# Fitting an antibody to the helical surface of Ycf3

This site on photosystem I assembly protein Ycf3 from Microcystis aeruginosa posed a mixed chemical problem. Its helices displayed tyrosines and aliphatic side chains among amides and charged groups, so a binder had to cover greasy surface while still satisfying the polar atoms it buried. The structures and binding effects described here were computed, and would need confirming by experiment.

Target sequence: MAYLNRGVLYYHQQQEPDLALSDYNQAININPREAQAYANRGVLYYYRQEREKAIRDLRQAAELFRQQGDAFYEEIMKVLRELGAV

Starting antibody Fv: VH: QVQLVQSGAEVKKPGASVKVSCKASGYTFTDYSMNWVRQATGQGLEWMGGMNPKSGNTGYAQKFQGRVTMTTNTAISTAYMELSSLRSEDTAVYYCVRLSYYSSSDGTDGFFDPWGQGTLVTVSS VL: QSVLTQPPSASGTPGQRVTISCSGSSSYFRLFGVSWYQQLPGTAPKLLIYSNNKRPSGVPDRFSGSKSGTSASLAIGGLQSEDEADYYCAAPGLKGGAGGVFGGGTRLTVL

Computed backbone of the complex, before any changes:
Amino acid sequence: MAYLNRGVLYYHQQQEPDLALSDYNQAININPREAQAYANRGVLYYYRQEREKAIRDLRQAAELFRQQGDAFYEEIMKVLRELGAV
Amino acid sequence: QVQLVQSGAEVKKPGASVKVSCKASGYTFTDYSMNWVRQATGQGLEWMGGMNPKSGNTGYAQKFQGRVTMTTNTAISTAYMELSSLRSEDTAVYYCVRLSYYSSSDGTDGFFDPWGQGTLVTVSS
Amino acid sequence: QSVLTQPPSASGTPGQRVTISCSGSSSYFRLFGVSWYQQLPGTAPKLLIYSNNKRPSGVPDRFSGSKSGTSASLAIGGLQSEDEADYYCAAPGLKGGAGGVFGGGTRLTVL
């Protein structure tokens, strides 16, 4: 619990890419079912031209949102289709 | 303090190539992708592509695929954009721009900052 | 097609509030966020708004941004003659491009 809150605390308002990536990695390590963390890391990889890593993370986020019944699943699937990843 | 400085204006004939340079200072060059955007006179902004200096990975807009090459020399924090088989419609101001982002628990949002001063490339017979 | 659509022009008089719209894909707007750029004649674009509604240092608070569903808006309150410029929204590209699809731009005239 405290460790998860610490990860979320450092997460906020990061403009340094390596620090942001480290925070997302930490959030996923603490909770591997945190769908939003995969989506966020996927987007970061996308901006950094890491297409394969971005798609892998976005697919994982979509599956977790689907399992949670979260409508964001459909929005991520639209992006994956536009990327040719489904 | 963060600054992108581009090479000077170029005049080219149709069929030639142009290579524009962009020297970065004031930040860790390899941490951010470098992007190129062009603007023909009186027209809008057109994204051409981006490159991750750390990995060498590129993503090009489909319109420029096969004609554009984006490279870097990380030792001197300099990005390059080369456009080949130039036509008159390639006459434009070419900008380098850093892709920055704001990351939080709610998302990672990208934005272009800073911009280089622009390089006019004129293609005329 | 996930093209960002802006009105080609807008106008107002000094002191008025003007709103410029940017229509696009809700999935991209939710996933990636929207940024806005001001381009004064003869100059490079300048970041005006990032992350939908955030202002970088030096941008007056009369500039504000918002996002809802498939639409984003830039609002300029207390319009001044120096605000006459072209304004672009941007979000990540849908076809092969990380980092960039720009709207067509809106030319703001201050009457």
């Amino acid at each position: 619990m405290a460790y998860l809150n610490r990860g979320v605390l450092y997460y906020h308002q990061q403009q340094e890419p390596d620090l942001a990536l480290s925070d997302y990695n930490q959030a996923i390590n603490i909770n591997p079912r945190e769908a939003q963390a995969y989506a966020n890391r996927g987007v970061l990889y996308y901006y950094r031209q890491e297409r394969e890593k971005a798609i892998r993370d976005l697919r994982q986020a979509a599956e977790l949102f689907r399992q949670q019944g979260d409508a964001f699943y459909e929005e991520i699937m639209k992006v994956l289709r536009e990327l040719g990843a489904v | 303090q963060v600054q992108l400085v581009q090479s000077g204006a170029e005049v080219k004939k149709p069929g030639a190539s142009v290579k524009v340079s962009c020297k970065a200072s004031g930040y860790t060059f390899t941490d951010y992708s470098m992007n190129w955007v062009r603007q023909a006179t009186g027209q809008g902004l057109e994204w051409m592509g981006g490159m991750n200096p750390k990995s060498g990975n590129t993503g090009y807009a489909q319109k420029f695929q096969g004609r554009v090459t984006m490279t870097t020399n990380t030792a001197i924090s300099t990005a390059y954009m080369e456009l080949s088989s130039l036509r008159s419609e390639d006459t434009a101001v070419y900008y380098c721009v850093r892709l920055s982002y704001y990351s939080s628990s709610d998302g990672t949002d990208g934005f272009f900052d800073p911009w280089g001063q622009g390089t006019l490339v004129t293609v005329s017979s | 097609q996930s093209v960002l659509t802006q009105p080609p022009s807008a106008s107002g008089t000094p002191g008025q509030r003007v709103t410029i719209s940017c229509s696009g894909s809700s999935s991209y707007f939710r996933l990636f966020g929207v940024s806005w750029y001001q381009q004064l004649p003869g100059t490079a674009p300048k970041l005006l708004i990032y992350s939908n509604n955030k202002r970088p240092s030096g941008v007056p608070d009369r500039f504000s941004g918002s996002k809802s569903g498939t639409s984003a808006s830039l609002a300029i309150g207390g319009l001044q003659s120096e605000d006459e410029a072209d304004y672009y929204c941007a979000a990540p590209g849908l076809k092969g491009g990380a980092g960039g699809v720009f709207g067509g731009g809106t030319r703001l005239t201050v009457l």

Numbering ran sequentially along each chain, without an antibody numbering scheme. In the starting model, heavy-chain CDR3 lay across target Y24, N40, V43, L44 and Y47, while heavy-chain CDR2 met target R48, Q49 and E50. Light-chain CDR1 reached the helix carrying target F72, E75 and V79. Each design was built on the current lead, initially this Fv.

## Light-chain L94->G

Predicted affinity stayed about the same with light-chain L94->G. This CDR3 leucine had only grazed target E82, and glycine made similarly faint contact with target Y46, E82 and L83, so there was probably little packing to lose. Light-chain P92 gained contact with target Y46, while some heavy-chain hydrogen bonds disappeared. The substitution was not kept.

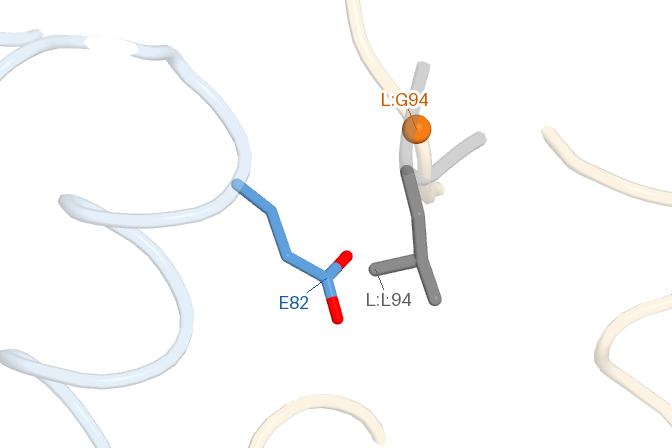
Light-chain L94->G beside target E82, with the old side chain in gray, the new residue in orange and the target in blue. Throughout, dashed lines are the polar contacts of just the one model drawn; the text follows the consensus of the predictions, so the two can differ.

## Heavy-chain T108->I

The design with heavy-chain T108->I underperformed in silico and was dropped. This CDR3 threonine had hydrogen-bonded to target Y24 and the N40 backbone while resting against target V43, L44 and Y47. Isoleucine kept much of the packing but neither bond, and heavy-chain S104 lost its backbone bonds too. Both side chains are beta-branched, which suggested that the missing hydroxyl mattered.

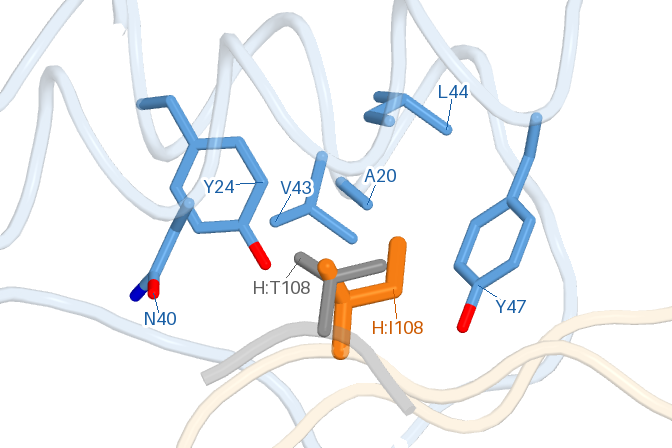
Heavy-chain T108->I among target Y24, N40, V43, L44 and Y47.

## Heavy-chain L99->P

Heavy-chain L99->P was predicted to bind worse, leaving the current lead in place. Leucine had leaned on target Y47 from the start of CDR3, whereas proline hardly reached it. Heavy-chain N57 and G59 also lost their hold on target Q49, despite new packing elsewhere. Proline's shorter reach and constrained backbone could both have contributed.

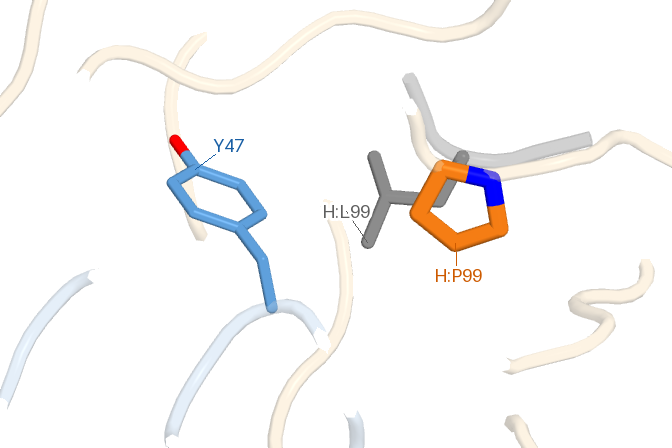
Heavy-chain L99->P next to target Y47.

## Heavy-chain S105->I

Heavy-chain S105->I performed on a par with the current lead in silico and was not adopted. The CDR3 residue exchanged contact with target Y11 for hydrophobic packing against target L4 and V8. Its backbone hydrogen bond to target N40 survived, so the result looked like an even trade.

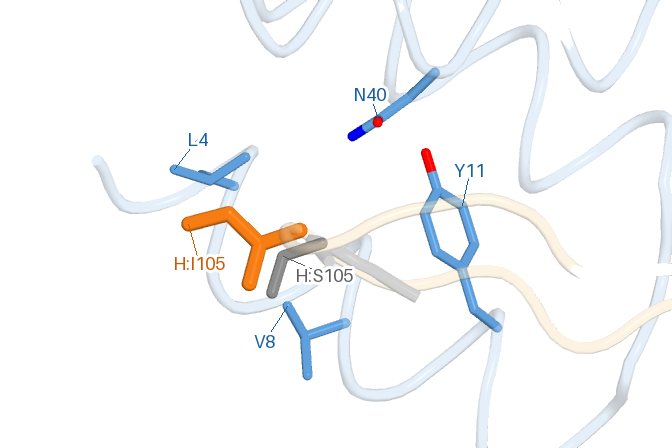
Heavy-chain S105->I with target L4, V8, Y11 and N40.

## Heavy-chain S104->D/T108->D/G110->D/F111->D

Predicted affinity decreased sharply with heavy-chain S104->D/T108->D/G110->D/F111->D, and the set was discarded. Heavy-chain S104, T108 and G110 had supplied hydrogen bonds around target Y24, N40 and Y47, while heavy-chain F111 had no stable target contact. The variant could not be placed reliably, so its contacts were unknown. Clustered carboxylates may have resisted burial or distorted CDR3, but no single substitution could be blamed.

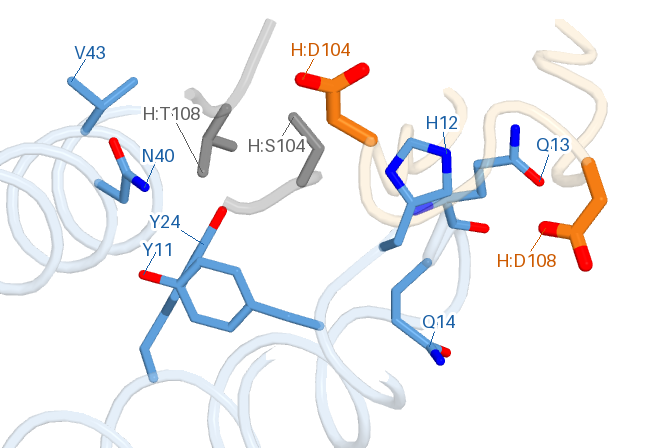
Heavy-chain S104->D/T108->D, overlaid on the earlier design's pose, with target Y11, Q14, Y24, N40 and V43.

## Heavy-chain G50->S

Heavy-chain G50->S left predicted binding essentially unchanged. Where the CDR2 glycine had merely brushed target Q49, serine nestled against it and formed a hydrogen bond. However, the bond between heavy-chain S55 and target E50 disappeared, possibly cancelling the gain. Glycine was retained.

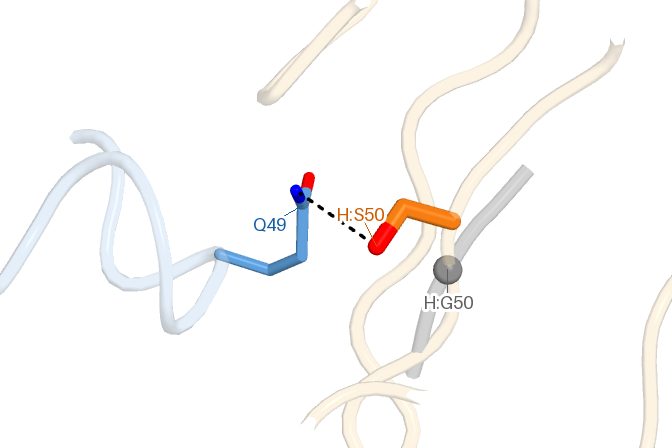
Heavy-chain G50->S beside target Q49.

## Heavy-chain S105->T

With heavy-chain S105->T, predicted affinity held level and the current lead stood. Threonine touched target L4 and N5 instead of Y11, preserving the backbone bond to target N40. Nearby, the heavy-chain G107 backbone switched partners from target Y24 to N40. The loop apparently tolerated this small rearrangement.

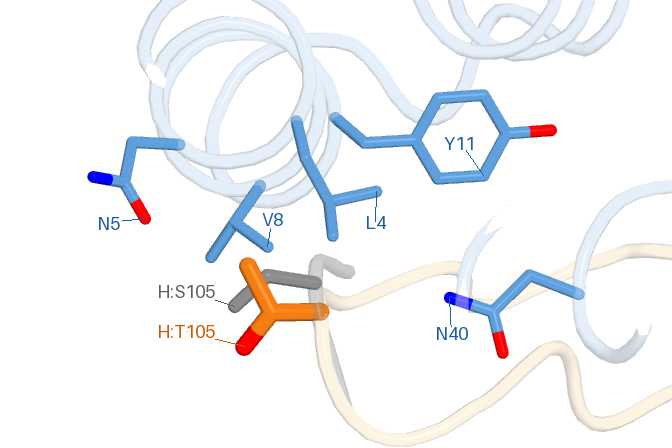
Heavy-chain S105->T with target L4, N5, V8, Y11 and N40.

## Light-chain F29->N

Light-chain F29->N outperformed the starting Fv in silico and became the current lead. The CDR1 phenylalanine had made no persistent target contact, whereas the asparagine residue bonded through its backbone to target E75. Light-chain S27 gained a hydrogen bond to target K78, and heavy-chain Y101 and Y102 met target Y11 and H12, although heavy-chain CDR3 lost backbone bonds to target Y24 and N40. Since the new bond did not use the asparagine side chain, the benefit may have come from how the loops settled.

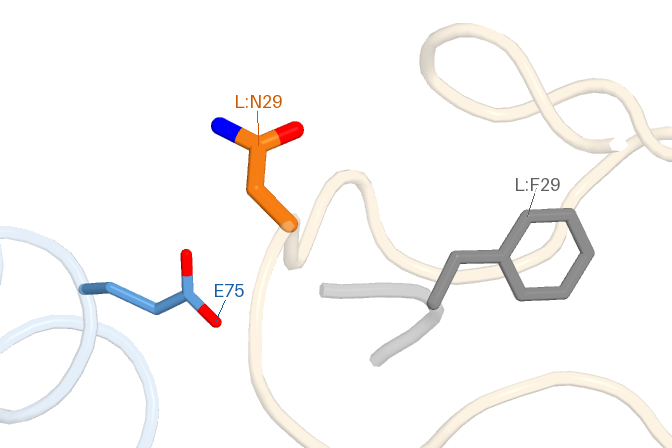
Light-chain F29->N near target E75, with the old binder overlaid on the new pose.

## Heavy-chain T108->D

Heavy-chain T108->D was predicted to bind far worse and was rejected. In the current lead, threonine had bonded to target N40 and lain against target V43. Aspartate held no lasting contact, the binder shifted, and the recently gained interactions with target Y11, H12 and K78 vanished. The cost of stripping water from a carboxylate beside a hydrophobic patch was a plausible cause.

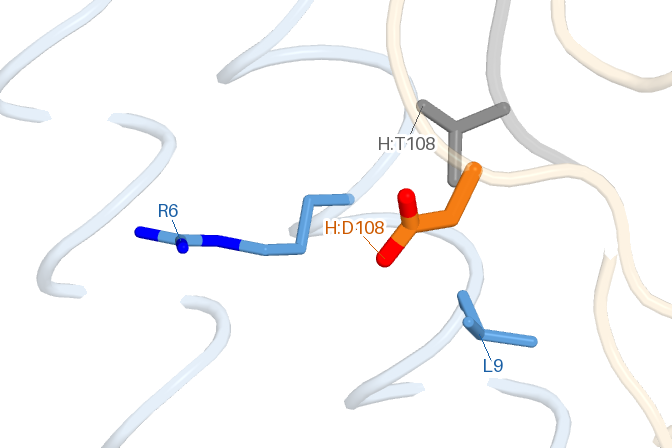
Heavy-chain T108->D with target R6 and L9, the old binder overlaid on the new pose.

## Light-chain G99->L

Predicted affinity increased with light-chain G99->L, which was carried forward. The CDR3 glycine had scarcely reached target Y46, but leucine sat against it, and the neighbouring light-chain A98 backbone hydrogen-bonded to the same tyrosine. Covering this aromatic surface apparently outweighed losing the bond from heavy-chain G59 to target Q49 and a salt bridge between light-chain R30 and target D70.

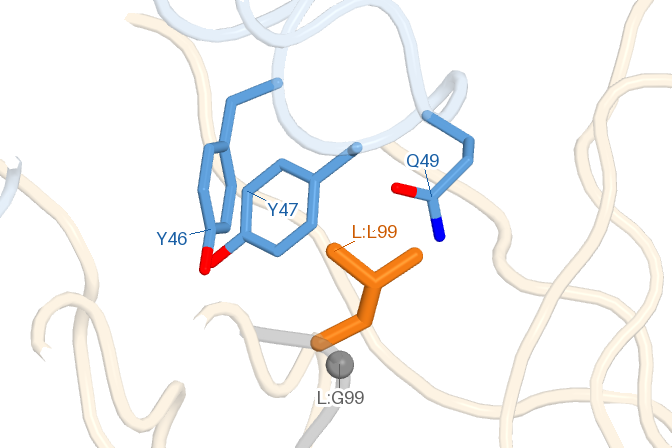
Light-chain G99->L with target Y46, Y47 and Q49.

## Heavy-chain S33->N/Y101->L/D106->E/G110->D

Heavy-chain S33->N/Y101->L/D106->E/G110->D underperformed badly in silico and was set aside. Heavy-chain N33 and E106 preserved their predecessors' contacts. Heavy-chain L101 kept target P17 but traded target L44 and R48 for Y47. Heavy-chain D110 gained packing and a hydrogen bond with target Y47, while heavy-chain D109 lost its own bond there. These contacts did not explain so large a drop. Burying another carboxylate beside heavy-chain D109 may have been costly, but that substitution was not isolated.

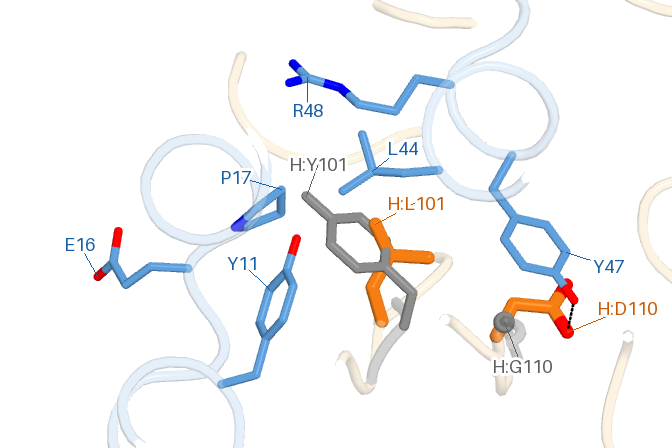
Heavy-chain Y101->L/G110->D with target P17, L44, Y47 and R48.

## Heavy-chain N57->F/R98->N/D106->E with light-chain Y50->W

Combining heavy-chain N57->F/R98->N/D106->E with light-chain Y50->W decreased predicted affinity, so none was kept. The original heavy-chain residues had hydrogen-bonded to target E50, Q15 and Q36, respectively, and those bonds all went. Heavy-chain F57 instead rested on target Q49, heavy-chain N98 on target H12, and the light-chain framework tryptophan on target L9. The pose also shifted. New contacts seemingly failed to repay the lost polar ones, though individual effects could not be separated.

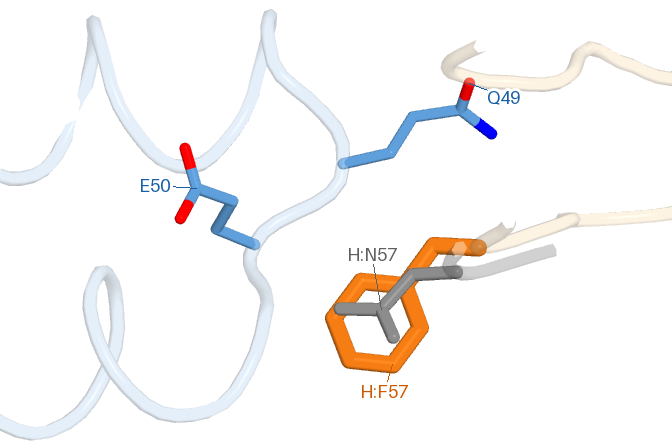
Heavy-chain N57->F beside target Q49 and E50.

## Heavy-chain S105->E

Heavy-chain S105->E was predicted to bind about as well as the current lead, which stayed in place. Serine had only skimmed target V8, Q36 and N40, and glutamate did likewise while also approaching target N5. Such a loosely held position probably let the charge remain in water.

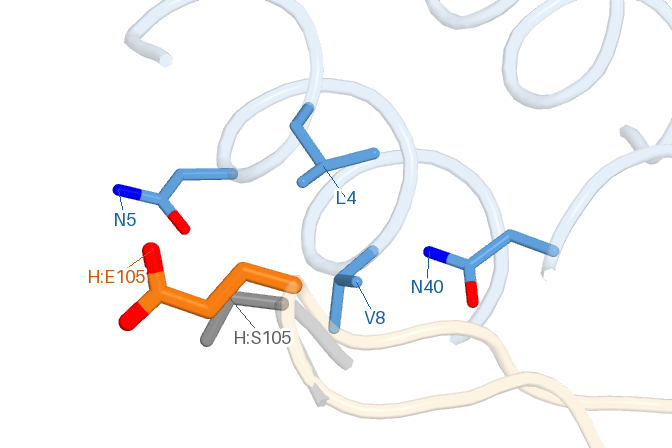
Heavy-chain S105->E with target L4, N5, V8 and N40.

## Heavy-chain G50->T

No appreciable change in predicted affinity followed heavy-chain G50->T, and it was not taken forward. Threonine replaced glycine's backbone hydrogen bond to target Q49 with packing. Heavy-chain G110 gained a bond to target Y47, but heavy-chain bonds to target R48 and E50 were lost. As with serine, a larger residue here redistributed contacts without evident benefit.

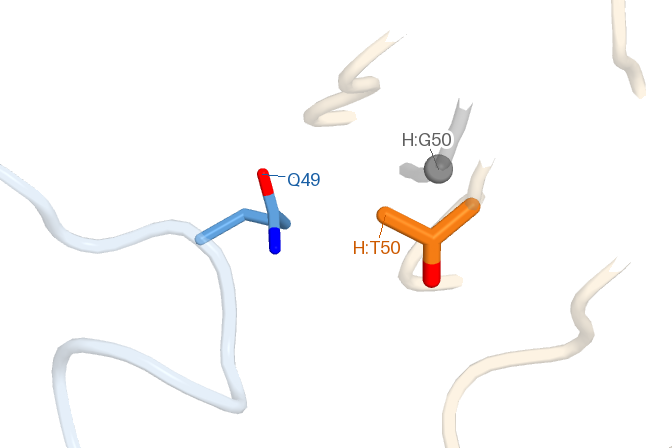
Heavy-chain G50->T beside target Q49.

## Light-chain L99->F

Light-chain L99->F underperformed the current lead in silico, so leucine stayed. Phenylalanine kept contact with target Y46 and extended to Y47, and several backbone hydrogen bonds appeared elsewhere, while heavy-chain D109 lost its bond to target Y47. The contacts offered no clear explanation, although the rigid ring may have fitted less comfortably.

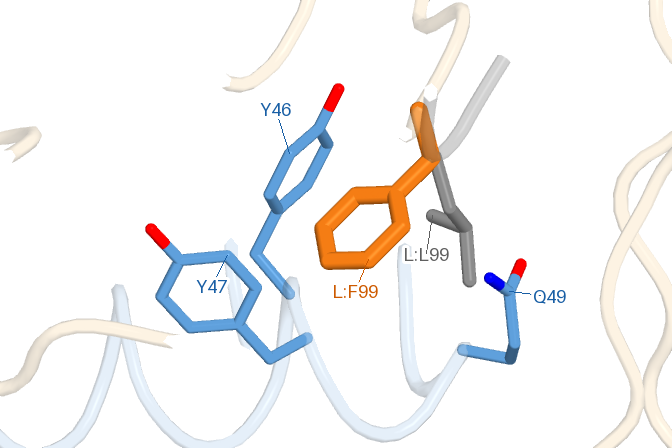
Light-chain L99->F with target Y46, Y47 and Q49.

## Heavy-chain D31->S/S33->T/Y101->I/S105->E

Heavy-chain D31->S/S33->T/Y101->I/S105->E was predicted to bind better and became the current lead. In CDR1, heavy-chain D31 had sat near the like charge of target D18, and serine replaced that pairing with a hydrogen bond. Heavy-chain T33 preserved the contacts with target R48 and the Y47 backbone.

In CDR3, heavy-chain I101 kept target P17 and L44, exchanged target R48 for Y47, and added a backbone-to-backbone bond with target Q15. Heavy-chain E105 lay against target Y11 and bonded through its backbone to target N40. Relief of repulsion and a closer CDR3 fit were both plausible reasons. Credit belonged to the set, since only heavy-chain S105->E had been tried alone, with little effect.

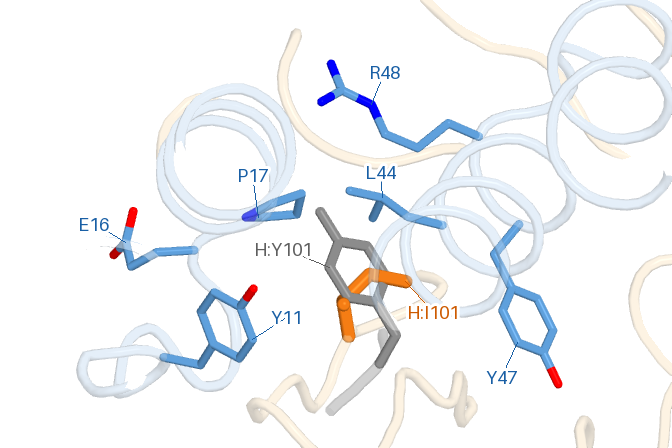
Heavy-chain Y101->I among target P17, L44, Y47 and R48.

## The resulting Fv

The best design carried heavy-chain D31->S/S33->T/Y101->I/S105->E and light-chain F29->N/G99->L. It was predicted to bind far better than the starting Fv, with a confidently modelled interface.

Final sequence: VH: QVQLVQSGAEVKKPGASVKVSCKASGYTFTSYTMNWVRQATGQGLEWMGGMNPKSGNTGYAQKFQGRVTMTTNTAISTAYMELSSLRSEDTAVYYCVRLSIYSSEDGTDGFFDPWGQGTLVTVSS VL: QSVLTQPPSASGTPGQRVTISCSGSSSYNRLFGVSWYQQLPGTAPKLLIYSNNKRPSGVPDRFSGSKSGTSASLAIGGLQSEDEADYYCAAPGLKGGALGVFGGGTRLTVL

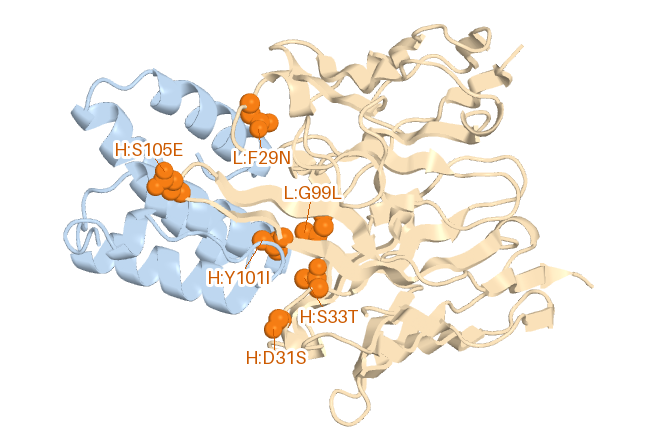
The whole final complex, with the target in pale blue, the binder in pale orange and side chains differing from the start as orange spheres.

## What the predictions favored

The predictions favored hydrophobic cover for target V43, L44, Y46, Y47 and V79. Leucine was preferred to proline at heavy-chain 99, and to both glycine and phenylalanine at light-chain 99. Heavy-chain I101 and light-chain L31 and F32 extended that cover, though their individual contributions were not tested.

Small polar residues suited the surrounding surface. Heavy-chain T108 combined hydrogen bonding with packing, and neither isoleucine nor aspartate matched it. The heavy-chain CDR3 backbone engaged target Y24 and N40, heavy-chain N52, S55 and N57 bonded to target E50, and neutral heavy-chain S31 faced target D18. Asparagine was favored over phenylalanine at light-chain 29, while heavy-chain 50 and 105 tolerated every single substitution tried without a predicted gain.

The models argued against aspartate at heavy-chain 108 and, less specifically, against crowding acidic residues into that loop or trading polar contacts for bulk. Extra contacts alone did not reliably increase predicted affinity.